# Binding a surface of rings and charges on prophage ps3 protein 01

How can a small protein cover nonpolar side chains without stranding the charges beside them? This site on prophage ps3 protein 01, from Bacillota, mixes aromatic rings and leucines with arginine, lysine and glutamate. All structures and changes in binding here come from prediction, not measurement.

Target: MSCMNYEDLSNYIIAYCNSHNLEISNKKLQKLMYYCQAWSLALNDEKLISNGFEAWRHGAVLRPLYFKYSKCGYNNIHMDANLVNNILESAMSNISDYKLNIINKVLETYSSYTANELEAMNHQEIPWIEARGDLNDSEICDEVIDTDLMKRYYKSKALERGMKEVKNNIFKFSPARLKKAQDNLRKKEVFKVNEDNYVEYEKFILNSYEATLDTTERAEYGRTI

Starting minibinder: MTKIEQFRAKAEEIGLSKVEIVQILNIFRDDSPEELLSLIQEIKDQAESNGVDATEALARLLR

Structure prediction before any mutation:
Amino acid sequence: MSCMNYEDLSNYIIAYCNSHNLEISNKKLQKLMYYCQAWSLALNDEKLISNGFEAWRHGAVLRPLYFKYSKCGYNNIHMDANLVNNILESAMSNISDYKLNIINKVLETYSSYTANELEAMNHQEIPWIEARGDLNDSEICDEVIDTDLMKRYYKSKALERGMKEVKNNIFKFSPARLKKAQDNLRKKEVFKVNEDNYVEYEKFILNSYEATLDTTERAEYGRTI
Amino acid sequence: MTKIEQFRAKAEEIGLSKVEIVQILNIFRDDSPEELLSLIQEIKDQAESNGVDATEALARLLR
């Protein structure tokens, strides 16, 4: 198992987007690179590139690649048509079939999203949230996103619904709530609630809340009943 | 009404089922009733801004 060069991956992504008449900015490139890595970890159990991604304010970033294209600002990265054709034609001989299959699946799924849509998706996903820790959305962060957490998170997502995203629905739940929900769902003692057991479990939970009431409030409640 | 009763009433008001309400209590059992009410408001806001029902918004939170 060997990683591919991150510049080769980035060149393929840019060529793909140019050949499909899709916009590809520095920001969008970073996110597509991230999702290629994320889904390689989830589906092939291996890193696609050796590099880590940092949890920047606007989502995951591969630092050296960001600075390579920083002069483009918000503009599309354009590649000469002959170079585009050469990259796409040589991909079958330069990239192993199973890696190219993952890359193409990711691009088919994500490349039609805008950079801002991809940022919004990143902000709702545990790997970026965990790397940010307690930082708010405006704070600078360069912590590396944990690849083991990426593997677990996207593998779990693959089992549930695959790579699919609902293009028209971008949720913005607070990161703290998303993290808490995921942490609590992984605990072994959390019962699976269903039509058969919810009444019993509700009684258990409500008794727990009553047990934690202030003594004064509890005493008053008991006397009025 | 107690604060936990207010939580349940508001959750039903936005269209969550009894099973879904207990699922929230199960997952967020360490939260105060005030935090649970705030969560219901967040679910409502996300459902409205995305044009989906509360069940779908909850499902997305729990992913």
């Amino acid at each position: 198992m060997s990683c591919m060069n991150y510049e080769d991956l980035s060149n393929y992504i840019i060529a793909y987007c140019n050949s499909h008449n899709l916009e590809i900015s520095n920001k969008k490139l970073q996110k597509l690179m991230y999702y290629c890595q994320a889904w390689s970890l989830a589906l092939n159990d291996e890193k696609l590139i050796s590099n880590g991604f940092e949890a920047w304010r606007h989502g995951a970033v591969l630092r050296p690649l960001y600075f390579k294209y920083s002069k483009c600002g918000y503009n599309n990265i354009h590649m000469d048509a002959n170079l585009v054709n050469n990259i796409l034609e040589s991909a079958m001989s330069n990239i192993s079939d199973y890696k190219l299959n993952i890359i193409n699946k990711v691009l088919e799924t994500y490349s039609s999203y805008t950079a801002n849509e991809l940022e919004a998706m990143n902000h709702q996903e545990i790997p970026w949230i965990e790397a940010r820790g307690d930082l708010n959305d405006s704070e600078i962060c360069d912590e590396v996103i944990d690849t083991d957490l990426m593997k677990r998170y996207y593998k779990s997502k693959a089992l549930e619904r695959g790579m699919k995203e609902v293009k028209n629905n971008i949720f913005k739940f607070s990161p703290a709530r998303l993290k808490k929900a995921q942490d609590n769902l992984r605990k072994k003692e959390v019962f699976k609630v269903n039509e058969d057991n919810y009444v019993e479990y509700e009684k258990f939970i409500l008794n727990s809340y009553e047990a934690t009431l202030d003594t004064t409030e509890r005493a008053e409640y008991g006397r009025t009943i | 009404m107690t604060k936990i009763e207010q939580f349940r009433a508001k959750a039903e008001e936005i269209g969550l089922s009894k099973v879904e309400i207990v699922q929230i209590l199960n997952i967020f059992r360490d939260d105060s009733p005030e935090e649970l009410l705030s969560l219901i408001q967040e679910i409502k806001d996300q459902a409205e801004s995305n044009g989906v029902d509360a069940t779908e918004a909850l499902a997305r939170l729990l992913r």

Binder positions run from 1 to 63, so higher numbers always belong to the target. The binder's first two helices mainly face target residues 191–209, and its last two mainly face 169–182. Each mutant is built on the template, the best design so far.

## 1. Phe28Tyr, Leu36Asn, Ile43Leu

Against the starting template, these substitutions are predicted to make a poorer binder. Loop residue Phe28 originally rests against Lys180 and Ala181, Leu36 meets Tyr209, and Ile43 grazes Phe173. The mutant cannot be placed reliably, but added polarity at two nonpolar contacts may be costly.

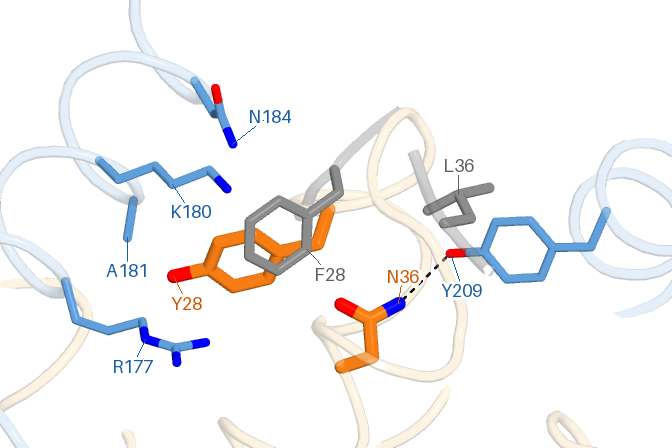
Phe28Tyr and Leu36Asn near Lys180, Ala181 and Tyr209, with old side chains gray, new ones orange and target residues blue. Only one of the repeated predictions is pictured each time, with dashes for its possible hydrogen bonds; the text goes by what most predictions agree on, which may be fewer bonds.

## 2. Asp31Glu

Applied to the template, Asp31Glu is modelled as roughly binding-neutral and is not kept. The longer loop side chain preserves the salt bridge to Lys180 and lies against it, perhaps offsetting lost hydrogen bonds to Tyr201 and Tyr209.

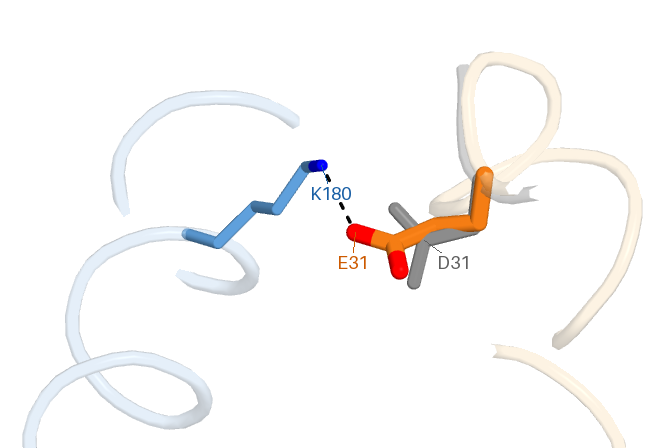
Asp31Glu beside target Lys180.

## 3. Glu42Ser, Leu61Arg

With these substitutions, the binder is expected to bind more loosely. Its position is uncertain, but serine cannot reproduce Glu42's salt bridge to Arg177. Arginine also brings positive charge where Leu61 nestles among Phe173, Arg177 and Leu178.

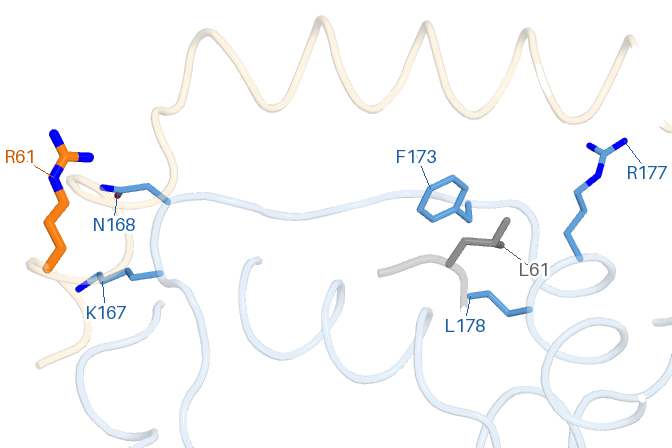
Leu61Arg laid onto the template's pose, near Phe173, Arg177 and Leu178.

## 4. Asn26Gly, Ile27Val, Leu61Phe

This mutant is predicted to be a better binder and becomes the template. In helix 2, Gly26 gives up hydrogen bonds to Phe191 and Tyr201, while Val27 still meets Ala181 and Leu185. In helix 4, Phe61 keeps leucine's partners and reaches Ala181 too. The ring may fill this space better, though the three effects cannot be separated.

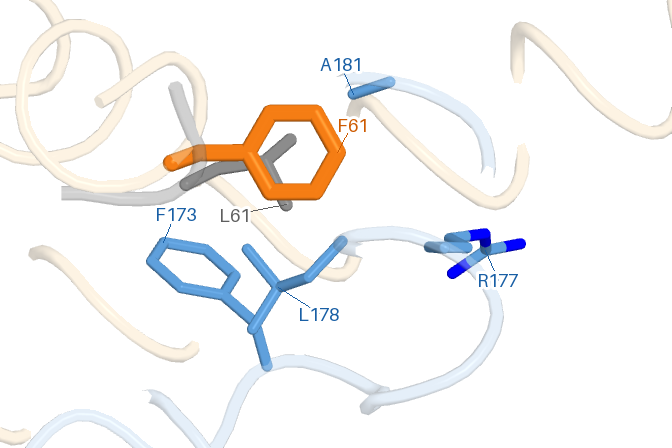
Leu61Phe among Phe173, Arg177, Leu178 and Ala181.

## 5. Arg8Lys, Phe61Leu

This pair disfavors binding in the model. Lys8 preserves the salt bridge to Glu202, whereas Leu61 falls short of Ala181. That supports a role for the ring without isolating it.

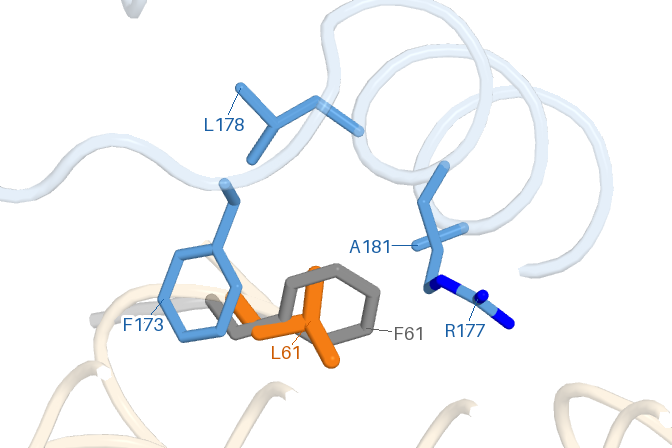
Phe61Leu among Phe173, Arg177, Leu178 and Ala181.

## 6. Ile4Leu, Leu25Ile

Once these substitutions are made, predicted binding is much looser. In the template, Ile4 touches Tyr209 and Leu25 touches Ile205. Both swaps merely move a branch point, suggesting that shape matters along this target helix, although no dependable mutant complex shows how.

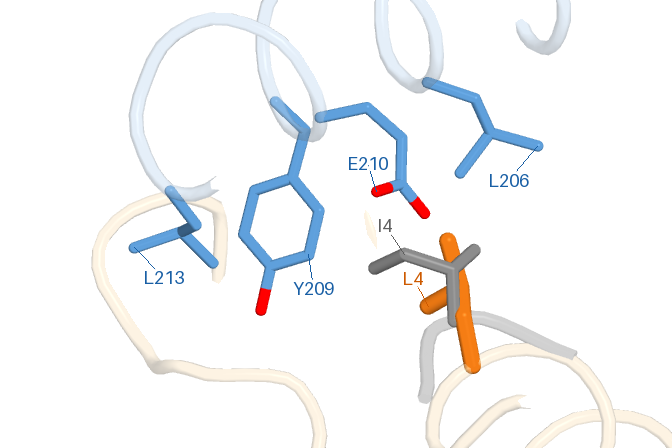
Ile4Leu near Leu206 and Tyr209.

## 7. Phe28Ile, Arg60Gln

The prediction is a far poorer binder, with no trustworthy placement. Isoleucine branches close to the backbone and may fit badly where Phe28 meets Lys180 and Ala181. Glutamine could equally disturb Arg60's contact with Phe171.

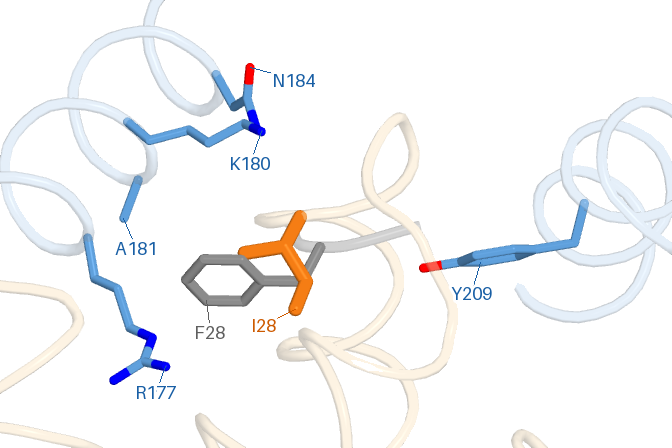
Phe28Ile near Lys180, Ala181 and Tyr209.

## 8. Arg8Met

Arg8Met is computed to favor binding and joins the template. This helix 1 position trades its salt bridge with Glu202 for packing against the same residue. Elsewhere, Pro33 gains contact with Tyr209, and Arg63 with Arg161. Water competes for exposed charges, which may explain why the ion pair is dispensable.

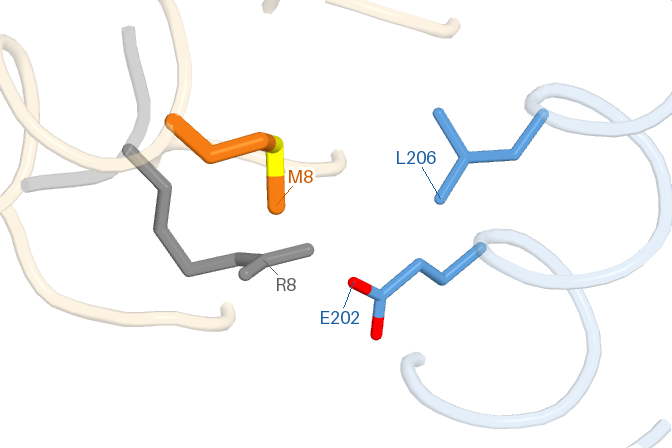
Arg8Met beside Glu202 and Leu206.

## 9. Phe28Leu, Asp53Ser

This mutant is expected to bind more tightly, and both substitutions carry forward. Leu28 still covers Lys180 and Ala181, so that contact needs no ring. Ser53, in another loop, has no lasting target partner, while Arg63 gains a salt bridge to Glu165. Either substitution could be responsible.

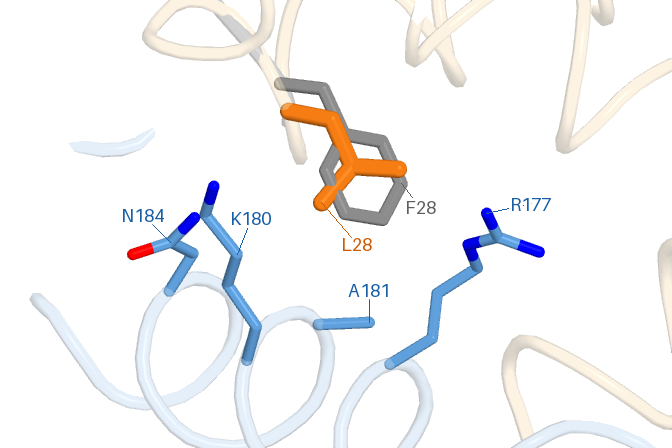
Phe28Leu near Lys180 and Ala181.

## 10. Leu39Met, Ala57Lys

Against the new template, this pair is predicted to make a much poorer binder. Originally, Leu39 lies along Arg177 and Ala57 just reaches Phe171 and Phe173. A long, charged lysine may crowd those rings, but the mutant's arrangement is unresolved.

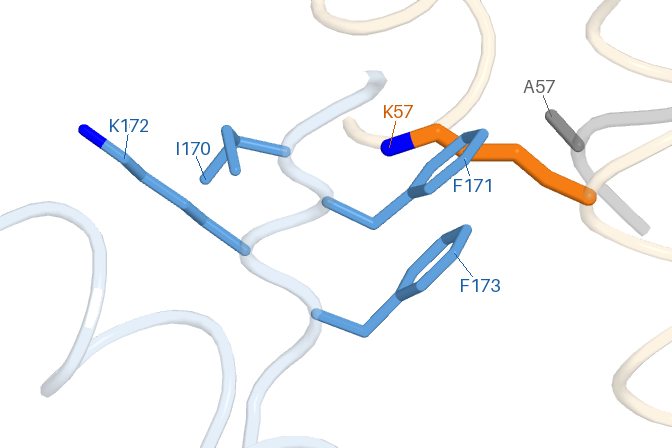
Ala57Lys laid onto the template's pose, near Phe171 and Phe173.

## 11. Glu5Asp, Asp31Glu, Pro33Leu

Together these are about binding-neutral in the model, so the template stands. Position 5 has no steady target contact, Glu31 still pairs with Lys180, and Leu33 replaces proline against Tyr209. A new salt bridge from Glu35 to Arg177 may balance Met8's lost contact with Glu202.

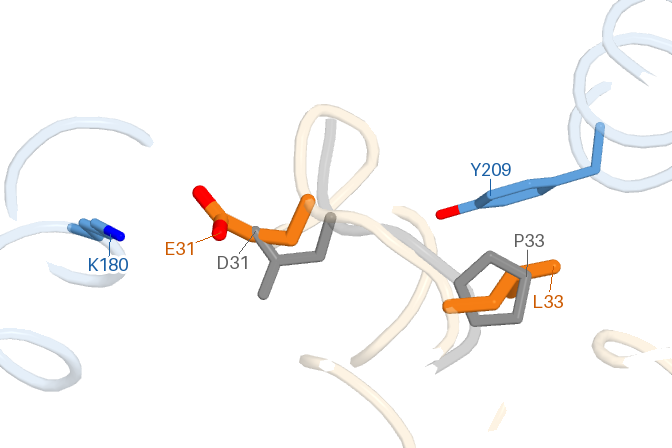
Asp31Glu and Pro33Leu with Lys180 and Tyr209.

## 12. Asp31Glu, Ser49Gln

The mutant is expected to bind much as before and is set aside. Glu31 keeps the Lys180 salt bridge but loses the backbone hydrogen bond to Tyr209, while Glu35 again pairs with Arg177. Neither residue at position 49 engages the target steadily.

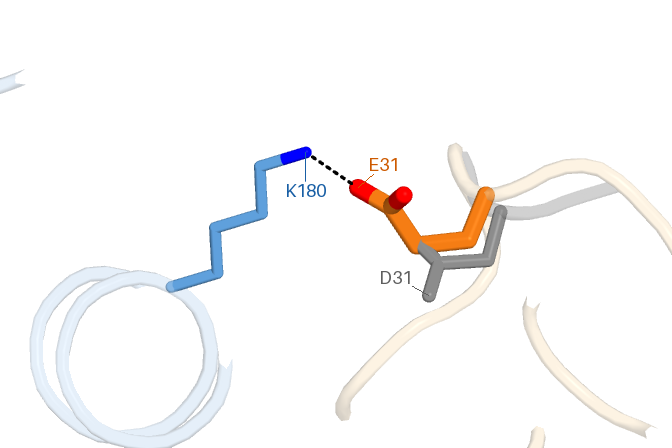
Asp31Glu beside target Lys180.

## 13. Gln23Asp, Phe61Leu, Arg63Lys

These substitutions are predicted to leave a far poorer binder. Position 23 remains peripheral, but Leu61 loses both Arg177 and Ala181. Terminal Lys63 gains a backbone hydrogen bond to Gln182 while giving up the Glu165 salt bridge and packing against Arg161. The losses plausibly add up.

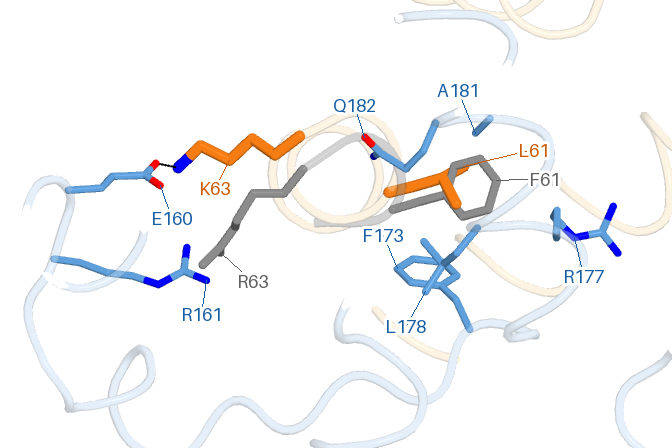
Phe61Leu and Arg63Lys with Arg161, Phe173, Leu178 and Gln182.

## 14. Val27Ile, Leu36His, Glu56Asp

Applied to the template, this set disfavors predicted binding. Ile27 matches valine's contacts, and Asp56 stays marginal. His36 loses leucine's light touch on Tyr209, and the backbones of Arg29 and Asp31 lose their hydrogen bonds to that tyrosine, suggesting a disturbed binder loop.

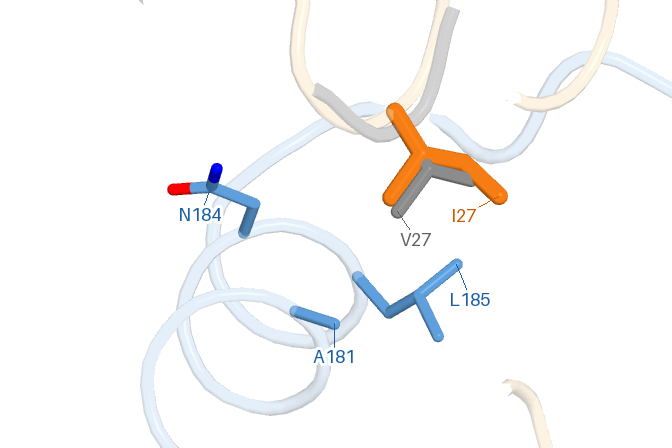
Val27Ile near Ala181, Asn184 and Leu185.

## 15. Ile4Trp, Asn50Ile

With this pair in place, modelled binding is far looser. Bulky Trp4 retains Leu206 but loses Tyr209. Ile50 touches more of the target loop around Phe171, yet cannot make asparagine's hydrogen bond to the Ile170 backbone. Extra nonpolar bulk seems a poor replacement for these specific contacts.

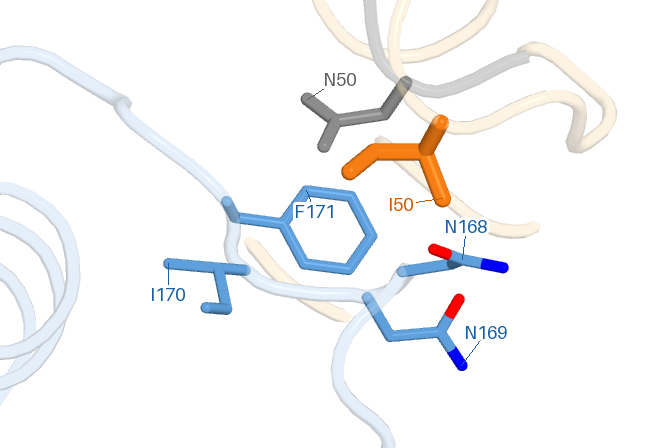
Asn50Ile beside Asn168, Asn169, Ile170 and Phe171.

## 16. Leu28Phe, Arg29Glu, Glu42Lys

A much poorer binder is predicted, and no credible complex emerges. In the template, Glu42 pairs with Arg177 and accepts a hydrogen bond from the Ser174 backbone. Lysine can do neither and probably repels Arg177. Restoring Phe28 and reversing the charge at loop position 29 may contribute too.

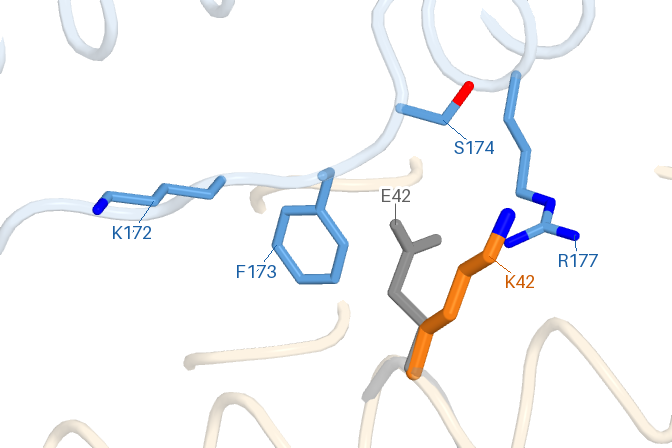
Glu42Lys laid onto the template's pose, near Ser174 and Arg177.

## 17. Arg60Thr

This helix 4 substitution is computed to disfavor binding. Threonine still touches Phe171 and Phe173, so its own partners do not explain the result. The cost may be indirect: Arg63 loses its packing against Arg161 and its bridge to Glu165, and Arg29 its backbone hydrogen bond to Tyr209.

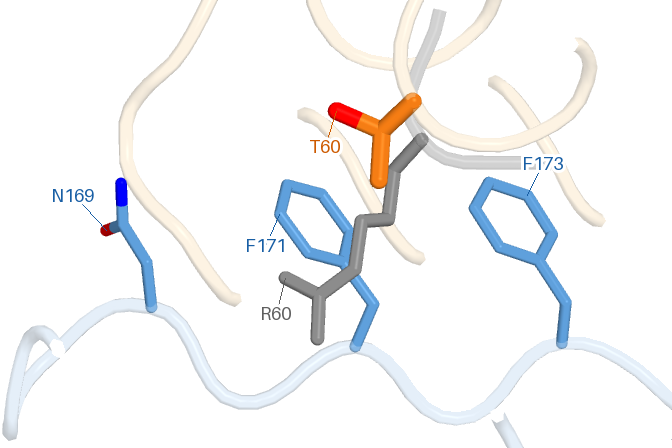
Arg60Thr near Asn169, Phe171 and Phe173.

## What the target wants

The best design is mutant 9, predicted to bind far better than the start. It carries Arg8Met, Asn26Gly, Ile27Val, Phe28Leu, Asp53Ser and Leu61Phe, and its interface is modelled with confidence.

Final minibinder: MTKIEQFMAKAEEIGLSKVEIVQILGVLRDDSPEELLSLIQEIKDQAESNGVSATEALARFLR

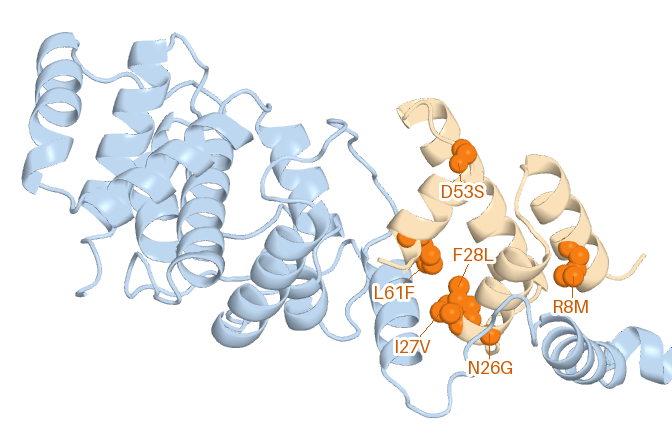
The final complex, with the target pale blue, the binder pale orange and side chains that differ from the start as orange spheres.

The predictions favor closely fitted nonpolar side chains: phenylalanine at binder position 61 against Phe173, Leu178 and Ala181, leucine at 28 beside Lys180, and methionine rather than arginine at 8. Binder residues Ile4, Val19, Val22 and Leu25 cover the target helix from Tyr198 to Tyr209.

Around this packing, they favor keeping the polar anchors: Glu42 for Arg177, either acid at 31 for Lys180, Gln46 and Asn50 for the target loop's backbone, and arginines at 60 and 63.

They argue against positive charge at 42, 57 or 61, polar residues at 36, and altered shapes at 4 and 25. These warnings come from combined substitutions, so each is provisional for any one position.